# Reading an antibody interface on a PadR regulator

An arginine on a β-strand of the target offered a binder two kinds of chemistry: a charged tip for polar partners and a long stem for nonpolar ones. It belonged to a PadR N-terminal domain-containing transcription regulator from Gemmatimonas sp. SG8_17. The binder was an antibody Fv with a heavy chain (HC) and a light chain (LC), each numbered sequentially. Every structure and every effect on binding described here came from calculation, with no experiment behind it.

Target sequence: MGRRQATDEASTLTPLMFQILVALSQGERHGYAIMQEIEERTGGAFTIGAGSLYRSIKQLVDARFIVELEETSPAHRQRRHYRLTPAGRKRAKLEARVFGDMVEWARDARLLDPYKA

Starting design: VH: DVQLQESGPSLVKPSQTLSLTCSVTGDSISKFYWSWIRKFPGNRLEYMGYVGEGDDTDYNPSLKSRISITRDTSKNQYYLDLNSVTTEDTATYYCANSFADYWGQGTLVTVSA VL: DIVLTQSPATLSVTPGNSVSLSCRASQSVENQLHWYQQKSHESPRLLIKFASTLASGIPSRFSGSGSGTDFTLSINSVETEDFGMYFCQQEEDEPWTFGGGTKLEIK

Computed backbone of the complex, before any changes:
């Protein structure tokens, strides 16, 4: 249903932007939960500051890859949730395929750990 | 808090255009995607399509040659036009937001000579 | 198009008992599967989003499980207001599709 692709934007996603899309692939999350998932999944390899996270979130909202949902509880604005749009999900699948191809290329070039064979 | 209300004719003749309006309160239609869904006799639901930000549209391929979904953000309304209807288009028509967590009441449209 | 097959078509239950409703997809929809309830003369109401997340305002007697192709909606201790139609819907692949529904009725 996303016939007009948000992919009309030519720019490549930053690694953090891609990770945010992946974190949202399984449902809505608030910003702090996004940060926690990325740190957990990367084993702490990426140290993410809240400022960097929210700048990337803003870029993804502006690109129409995610939307901000209003929280019905007015007590905490950090409880604002985010959800993938159809365009965002399509873009995440495309980026994941590109990275998968690059991993296969790296495997063919023998850059992956040989003593696991 | 978001409310959607369908309006339009309940009876349309074959070969005419079915035109419906969805009026939205409690949220602005300038953001997100706003959908039309219909329910046929026999309880089969069909997702028809949506209009979203920047007047971006996407339509079910089964309807693509006949359907148009448009919006007027100044009235906070969006519209369904379905051309060349037949009796097979008899259904209850719902408007809904893109994630379908808010639905209108639905309006029954009968296509009959 | 991804076909969602719901079973059984009709399920008769005595209030107080628990039930499970099935939705099977013709190909993987990951967790992009939502459940709706529609009572007579009402519009559909979202119950479960993303296979297992309870929607706002929905009683905890409702729960969802599954991923990929096999999904289950469970209602623990059915109440009289729960009778009606239940639909699954997928948003993994366009066009987005609905299942044929399960009618939950009083035994």
């Amino acid at each position: 249903m996303g016939r007009r692709q948000a992919t009309d934007e030519a720019s490549t996603l930053t690694p953090l932007m891609f990770q945010i899309l992946v974190a949202l692939s399984q449902g809505e999350r608030h910003g702090y939960a996004i940060m926690q998932e990325i740190e957990e999944r990367t084993g702490g390899a990426f140290t993410i500051g809240a400022g960097s996270l929210y700048r990337s979130i803003k870029q993804l909202v502006d690109a129409r890859f995610i939307v901000e949902l209003e929280e019905t509880s007015p007590a905490h604005r950090q409880r604002r949730h985010y959800r993938l749009t159809p365009a965002g999900r399509k873009r995440a699948k495309l980026e994941a395929r590109v990275f998968g191809d690059m991993v296969e290329w790296a495997r063919d070039a023998r850059l992956l750990d040989p003593y696991k064979a | 808090d978001v409310q959607l209300q369908e309006s339009g004719p309940s009876l349309v003749k074959p070969s005419q255009t079915l035109s419906l309006t969805c009026s939205v309160t409690g949220d602005s239609i300038s953001k997100f995607y706003w959908s039309w869904i219909r329910k046929f006799p026999g309880n089969r639901l069909e997702y028809m399509g949506y209009v979203g930000e920047g007047d971006d549209t996407d339509y079910n391929p089964s309807l693509k040659s006949r359907i148009s979904i448009t919006r007027d953000t100044s009235k906070n309304q969006y519209y369904l036009d379905l051309n060349s209807v037949t009796t097979e288009d008899t259904a209850t028509y719902y408007c809904a937001n893109s994630f379908a967590d808010y639905w209108g009441q639905g309006t029954l449209v009968t296509v009959s000579a | 198009d991804i076909v969602l097959t719901q079973s059984p078509a009709t399920l008769s239950v005595t209030p107080g008992n628990s039930v499970s409703l099935s939705c099977r997809a013709s190909q993987s929809v990951e967790n992009q599967l939502h459940w709706y309830q529609q009572k007579s003369h009402e519009s559909p109401r979202l119950l479960i989003k993303f296979a297992s997340t309870l929607a706002s305002g929905i009683p905890s007697r409702f729960s969802g499980s599954g991923s990929g192709t096999d999904f289950t909606l469970s209602i623990n201790s059915v109440e009289t207001e729960d009778f009606g139609m239940y639909f699954c819907q997928q948003e993994e692949d366009e066009p987005w599709t609905f299942g044929g529904g399960t009618k939950l009725e009083i035994k």

The arginine was target R83. Nearby lay strand residue V67, a loop running from Q26 to E28, and a helix bearing P86, R89 and K93. Each mutant was built from and compared with the best design so far, called the parent.

## 1. LC position 91

Replacing E with Q at position 91 of the LC improved predicted binding. In CDR-L3, the glutamate had formed a salt bridge with target R83, and the glutamine made a hydrogen bond to the same residue. Elsewhere, HC E53 gained a backbone hydrogen bond to target R64, while HC Y33 lost contact with target P86.

Burying a charge means stripping away its water, so a neutral amide may have satisfied the arginine at lower cost. This mutant became the parent.

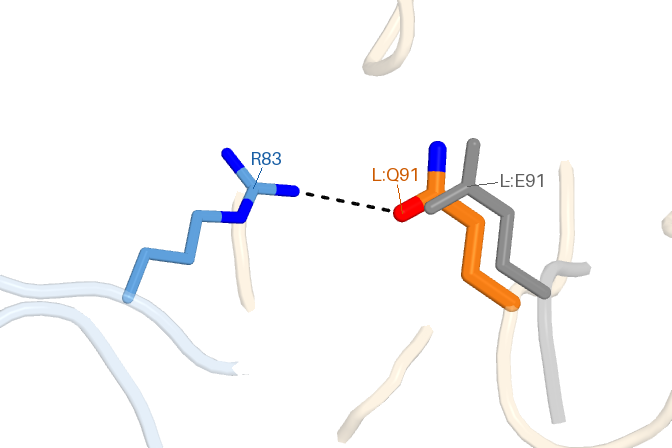
LC E to Q at position 91 beside target R83, with the old side chain gray, the new one orange and target residues blue. Each close-up shows one of several predicted models, with close polar atoms joined by dashes; the text goes by what most predictions agree on, which may be fewer bonds.

## 2. HC positions 50 and 58, LC position 93

This mutant combined Y to F at position 50 and D to E at position 58 of the HC with D to N at position 93 of the LC. Predicted binding was essentially unchanged.

In CDR-H2, F50 lost the tyrosine's contact with target P86, and position 58 traded a glancing contact with target K90 for one with R4. LC N93 gave up a faint contact with target K93, while HC Y102 gained a hydrogen bond to target E70. Small losses and gains may have cancelled, and the parent was kept.

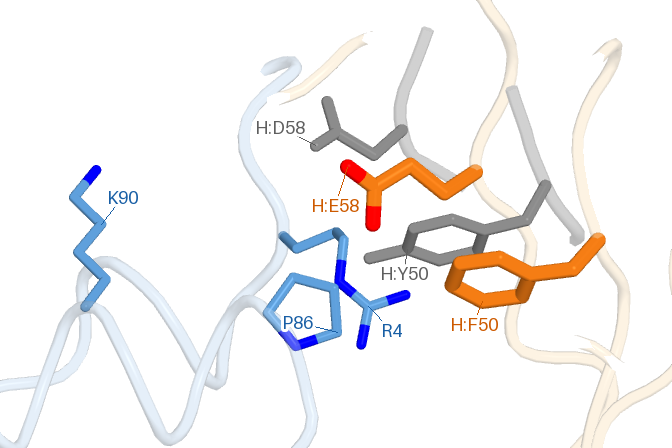
HC D to E at position 58 and Y to F at position 50, with target R4, P86 and K90.

## 3. LC position 50

F to Y at position 50 of the LC gave a poorer predicted binder. The CDR-L2 phenylalanine had rested against target Q26, G27, E28 and R83. Tyrosine kept the three loop contacts but met R83 through a hydrogen bond in place of packing.

The hydrogen bond apparently did not repay the cost of fitting a hydroxyl into this space. The parent kept its phenylalanine.

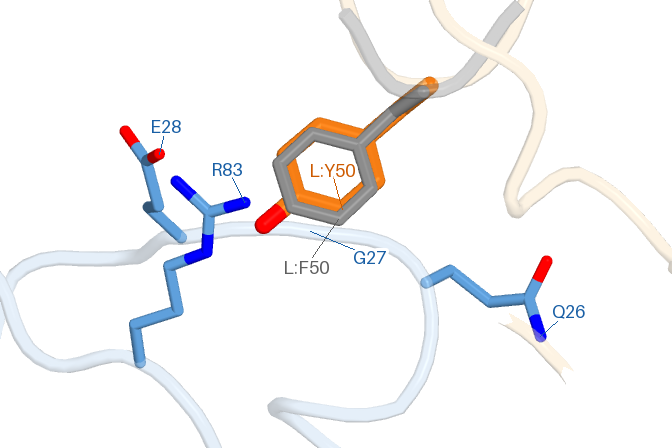
LC F to Y at position 50, with target Q26, G27, E28 and R83.

## 4. HC positions 53 and 54, LC position 50

The replacements were E to K at position 53 and G to R at position 54 of the HC, plus F to Q at position 50 of the LC. Predicted binding was sharply reduced, and the mutant could not be placed reliably on the target.

In the parent, HC E53 had lain against target R64 and hydrogen-bonded to it through the backbone, with HC G54 just grazing it. Two new positive charges there could have been repelled, and LC Q50 removed the ring that covered the target's Q26 to E28 loop. The causes could not be separated, and none of the replacements was kept.

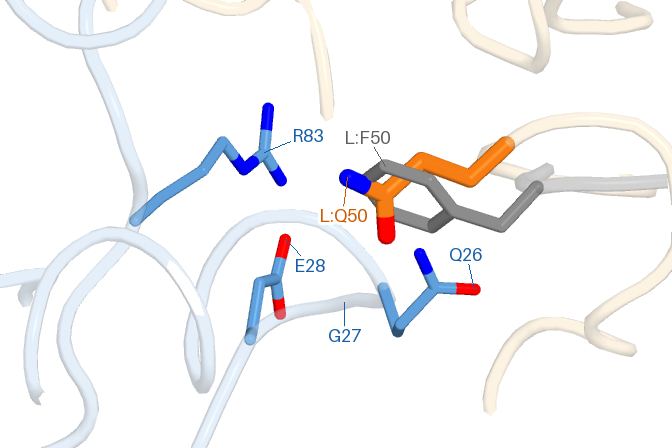
LC F to Q at position 50, with target Q26, G27, E28 and R83.

## 5. HC position 99

F to E at position 99 of the HC was predicted to be very harmful. The CDR-H3 phenylalanine had leaned on target V67 and R83, whereas the glutamate mutant yielded no trustworthy complex.

An acid might seem a natural partner for an arginine, but this position also faced a valine. The likely need was a broad nonpolar surface, which a carboxylate could not supply. The parent stayed.

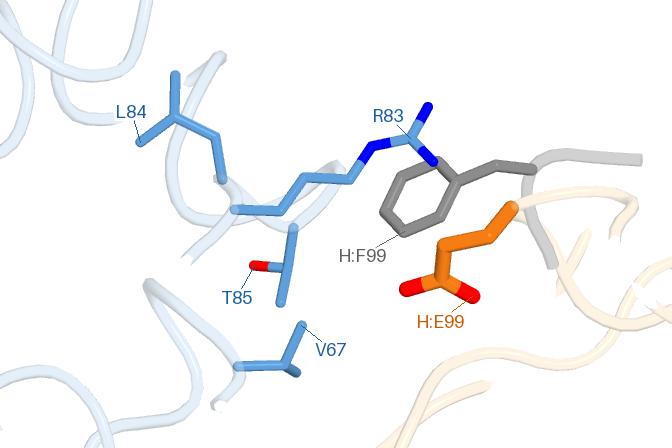
HC F to E at position 99, with target V67, R83, L84 and T85.

## 6. LC position 49

With K to S at position 49 of the LC, the design became a much poorer predicted binder. This framework lysine had formed a salt bridge with target E28, and without it the model found no convincing arrangement.

Serine is short and uncharged, so it presumably could not reach or compensate the glutamate. Even a residue outside the CDRs could thus matter greatly, and K49 was retained.

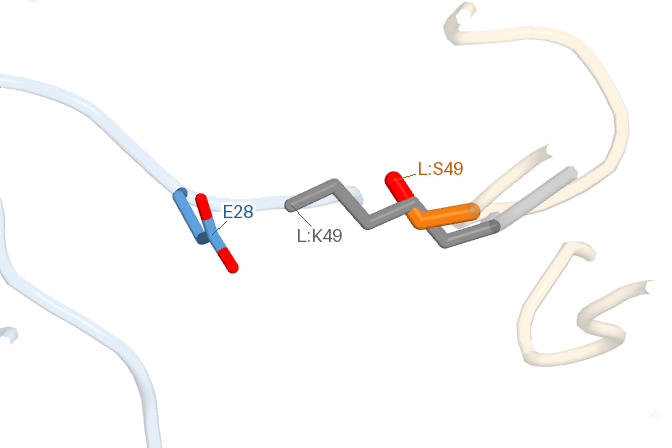
LC K to S at position 49, with target E28.

## 7. HC position 53

E to Q at position 53 of the HC was predicted to be harmless, though it brought no gain. Glutamine still lay against target R64, but the backbone hydrogen bond was gone.

Neither that bond nor the negative charge seemed essential when a side chain of similar shape remained. The parent was not replaced.

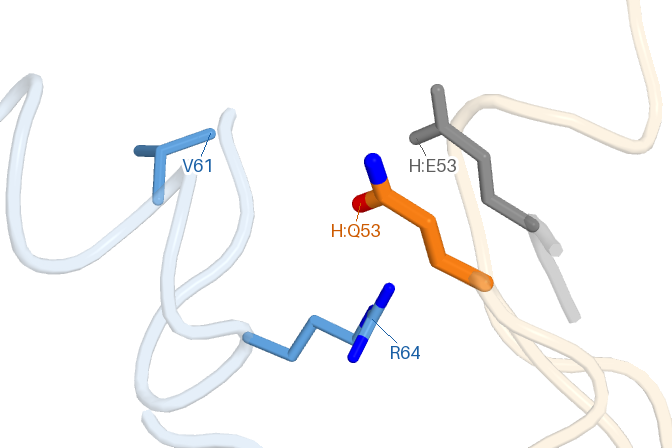
HC E to Q at position 53, with target V61 and R64.

## 8. HC position 33, LC positions 53 and 92

Y to F at position 33 of the HC came with T to S at position 53 and E to D at position 92 of the LC. Together they were predicted to be helpful.

In CDR-H1, the parent's Y33 had touched target V67, whereas F33 settled against T85 and P86. LC position 53 had no lasting target contact in either form. LC D92 preserved the salt bridges to target R89 and K93 and the backbone hydrogen bond to K93, and LC Q32 gained a hydrogen bond to R89.

A less polar ring may have suited the proline, or a shorter acid may have drawn the helix closer. No replacement could be credited alone, and all three passed into the new parent.

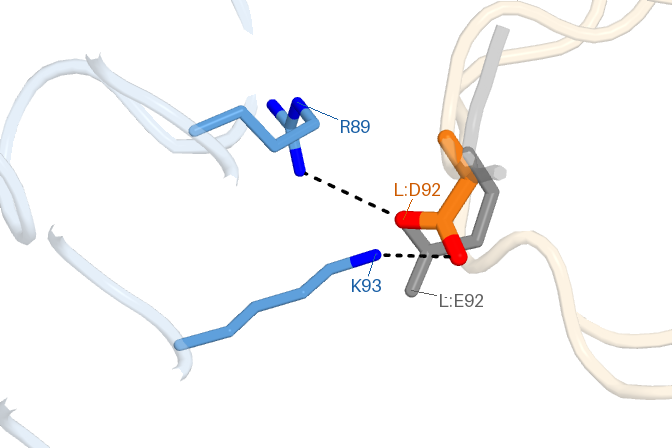
LC E to D at position 92, with target R89 and K93.

## 9. LC position 50

Predicted binding was greatly reduced by F to N at position 50 of the LC. The phenylalanine had spanned target Q26, G27, E28 and R83, but the asparagine mutant had no dependable binding geometry.

A small amide probably left much of that surface uncovered. Taken with the milder loss for tyrosine, this suggested that the ring mattered most and was best left without a polar group. The parent was kept.

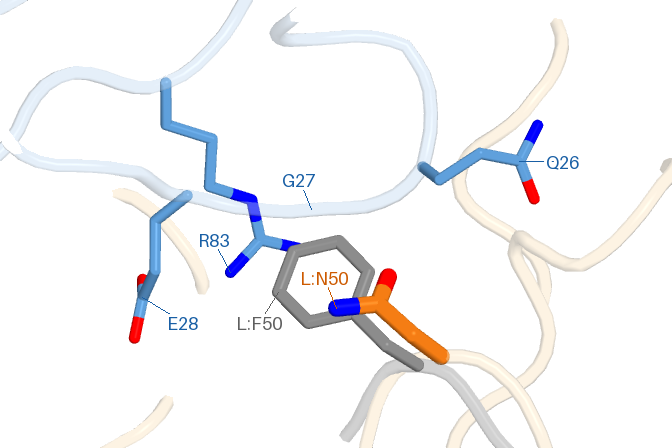
LC F to N at position 50, with target Q26, G27, E28 and R83.

## 10. HC position 99

The mutant with F to L at position 99 of the HC was a far poorer predicted binder. The ring's contacts with target V67 and R83 gave way to a complex too uncertain to interpret.

Leucine is nonpolar, so hydrophobicity alone was evidently insufficient. Both leucine and glutamate lack the broad, flat face that an aromatic ring can lay along an arginine, which may explain both losses. F99 stayed.

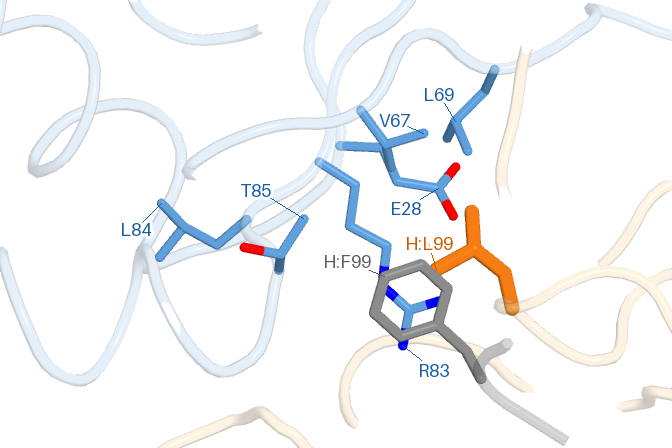
HC F to L at position 99, with target E28, V67, L69, R83, L84 and T85.

## 11. HC position 57

T to Q at position 57 of the HC left predicted binding about unchanged. Both side chains only brushed target R3, near the N-terminus. This CDR-H2 position seemed too peripheral for a longer polar side chain to matter, and the parent stood.

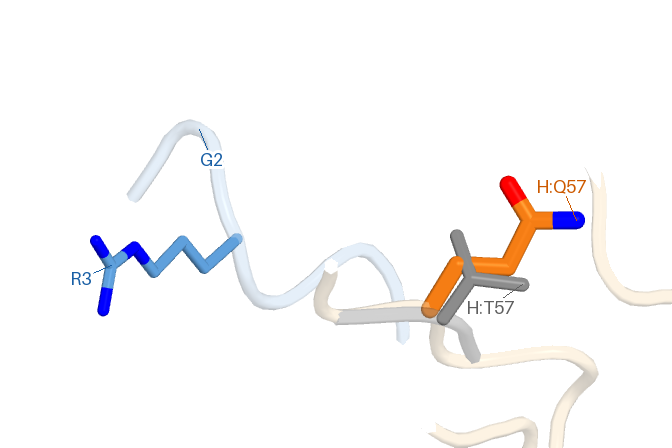
HC T to Q at position 57, with target G2 and R3.

## 12. HC position 56

Exchanging D for Y at position 56 of the HC was predicted to be harmless. The aspartate had made a salt bridge with target R64, and the tyrosine lay against that arginine instead.

Ring packing may have compensated for the charge pair, or neither may have contributed much. With no clear gain, D56 remained.

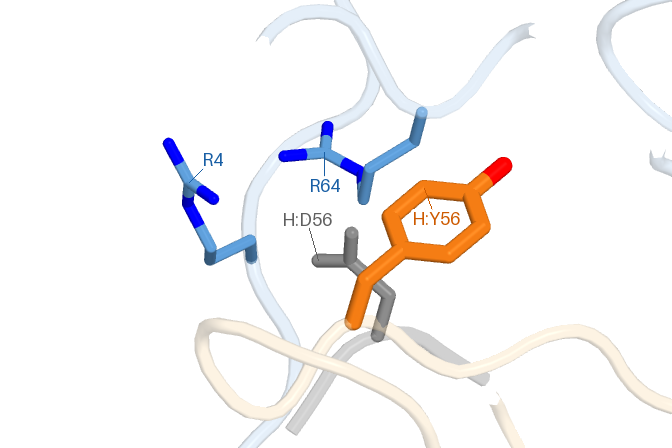
HC D to Y at position 56, with target R4 and R64.

## 13. HC position 99, LC positions 30 and 91

Here F to L at position 99 of the HC joined E to T at position 30 and Q to D at position 91 of the LC. The set was predicted to be severely harmful, and no reliable complex emerged.

In the parent, HC F99 had contacted target V67 and R83, LC Q91 had hydrogen-bonded to R83, and LC E30 had skimmed Q26. L99 alone had already caused a large loss, so little could be learned about the LC replacements except that they did not rescue it. All were discarded.

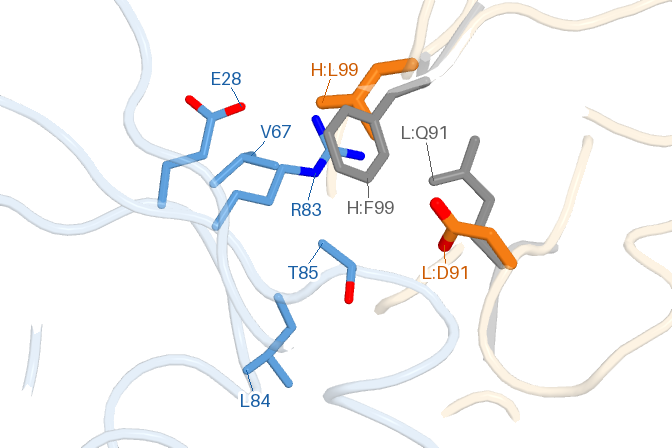
HC F to L at position 99 and LC Q to D at position 91, laid onto the parent's pose, with target E28, V67, R83, L84 and T85.

## 14. HC positions 53, 57 and 58

The HC received E to Q at position 53, T to L at position 57 and D to F at position 58. Predicted binding was roughly unchanged.

Q53 stayed against target R64 without the backbone hydrogen bond. L57 lost a slight contact with target R3, and F58 lost the aspartate's salt bridge to it. The salt bridge from HC D56 to R64 and the contact of HC F32 with target V67 also vanished. So many losses at so little cost suggested that these contacts bore little load. The parent was retained.

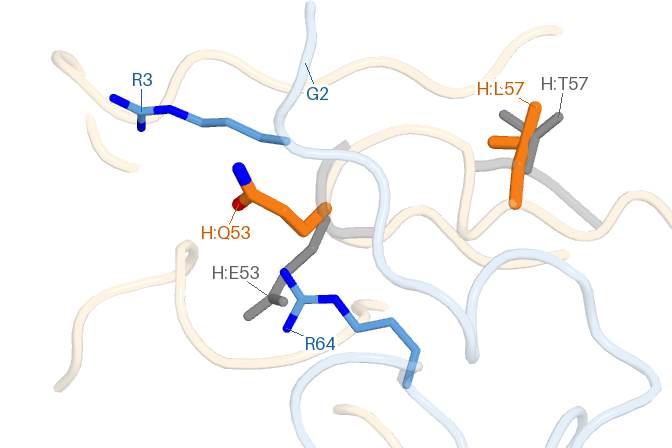
HC E to Q at position 53 and T to L at position 57, with target G2, R3 and R64.

## 15. HC position 58

D to G at position 58 of the HC made neither a better nor a poorer predicted binder. The salt bridge to target R3 disappeared, while HC D56 gained packing against target R64.

A charge pair with a probably mobile, water-exposed terminus may be worth little, which would fit the tolerance of glutamate and phenylalanine here in earlier combinations. The parent again stayed.

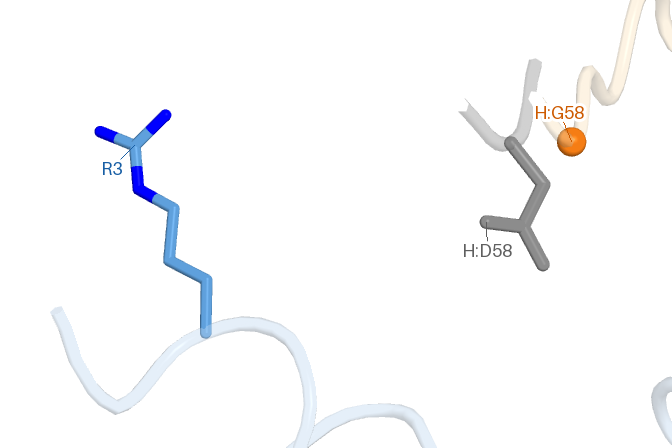
HC D to G at position 58, with target R3.

## 16. HC position 32

Changing F to G at position 32 of the HC produced a better predicted binder. The CDR-H1 ring had pressed against target V67, which glycine hardly reached. Meanwhile HC F99 extended its contacts to target L69, and HC D56 gained packing against target R64.

Removing the bulky ring may have let F99 seat more fully, or glycine may have relaxed the loop. This mutant became the parent.

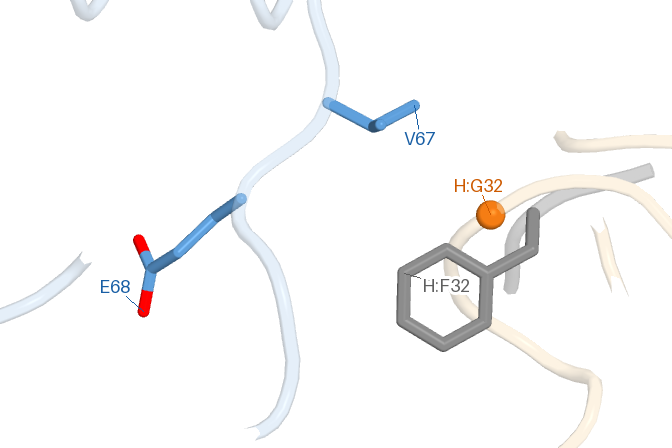
HC F to G at position 32, with target V67 and E68.

## 17. HC positions 53, 99 and 102

This mutant carried E to D at position 53, F to M at position 99 and Y to L at position 102, all in the HC. Predicted binding was heavily reduced, leaving its placement on the target unresolved.

In the parent, F99 had covered target V67, L69, R83 and L84, E53 had engaged R64, and Y102 had just reached T72. Given the earlier results at position 99, the missing ring was the likeliest cause, although this mutant did not isolate it. The parent was kept.

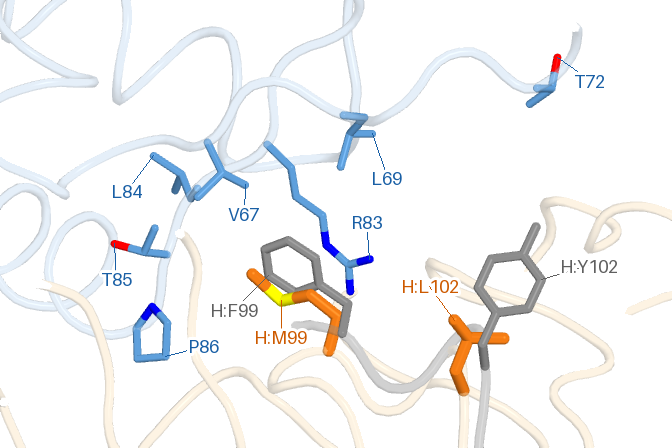
HC F to M at position 99 and Y to L at position 102, with target V67, L69, T72, R83, L84, T85 and P86.

## 18. HC position 33, LC positions 32 and 34

F to Q at position 33 of the HC was paired with Q to E at position 32 and H to E at position 34 of the LC. The result was a much poorer predicted binder with no credible docked structure.

HC F33 had rested on target T85 and P86. In CDR-L1, Q32 had lain along target R89 and hydrogen-bonded to it and to the S25 backbone, while H34 had lightly touched R83. Glutamate cannot donate a hydrogen bond to a backbone carbonyl, and two new acids could have been costly to bury. The lost ring might equally have been responsible. None of these replacements was adopted.

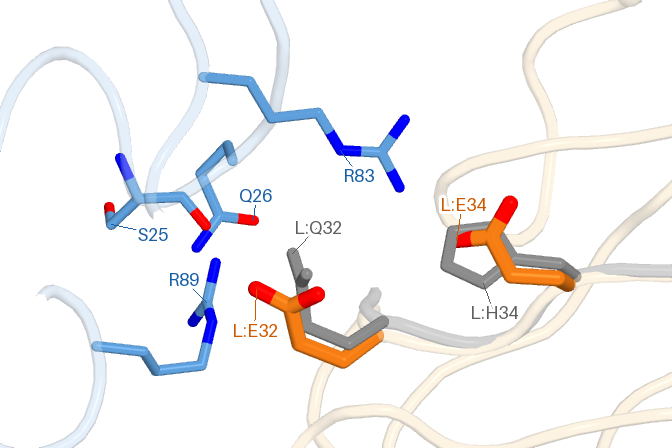
LC Q to E at position 32 and H to E at position 34, laid onto the parent's pose, with target S25, Q26, R83 and R89.

## What the target favored

The best design was mutant 16, a far better predicted binder than the start, with a confidently modelled interface. It carried G32 and F33 in the HC and S53, Q91 and D92 in the LC.

Best design: VH: DVQLQESGPSLVKPSQTLSLTCSVTGDSISKGFWSWIRKFPGNRLEYMGYVGEGDDTDYNPSLKSRISITRDTSKNQYYLDLNSVTTEDTATYYCANSFADYWGQGTLVTVSA VL: DIVLTQSPATLSVTPGNSVSLSCRASQSVENQLHWYQQKSHESPRLLIKFASSLASGIPSRFSGSGSGTDFTLSINSVETEDFGMYFCQQQDDEPWTFGGGTKLEIK

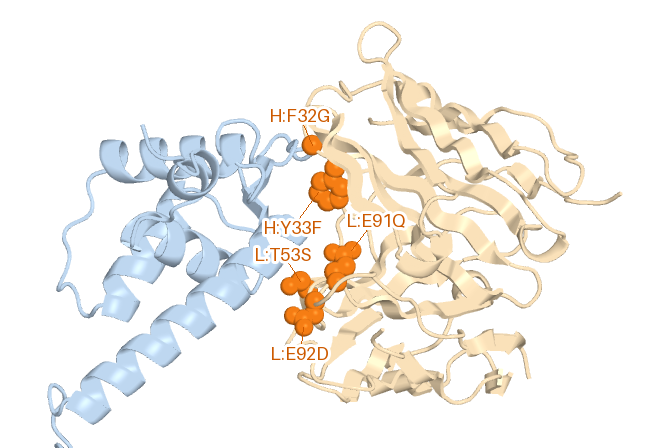
The whole final complex, with the target pale blue, the binder pale orange and the side chains that differ from the start as orange spheres.

The predictions favored two phenylalanines around target R83: HC F99 over V67, L69 and L84, and LC F50 over the Q26 to E28 loop. They also favored a lysine at LC 49 for target E28, a neutral amide at LC 91 for R83, and glycine over phenylalanine at HC 32. The best design set HC F33 against target P86, LC Q32 against S25 and R89, and an acid at LC 92 against R89 and K93, though these were never tested singly.

CDR-H2 contacts with target R64 and the N-terminus tolerated several replacements without gain. The predictions argued against losing either central ring, adding a hydroxyl at LC 50, removing the lysine opposite E28, or assuming that every target arginine called for an acid.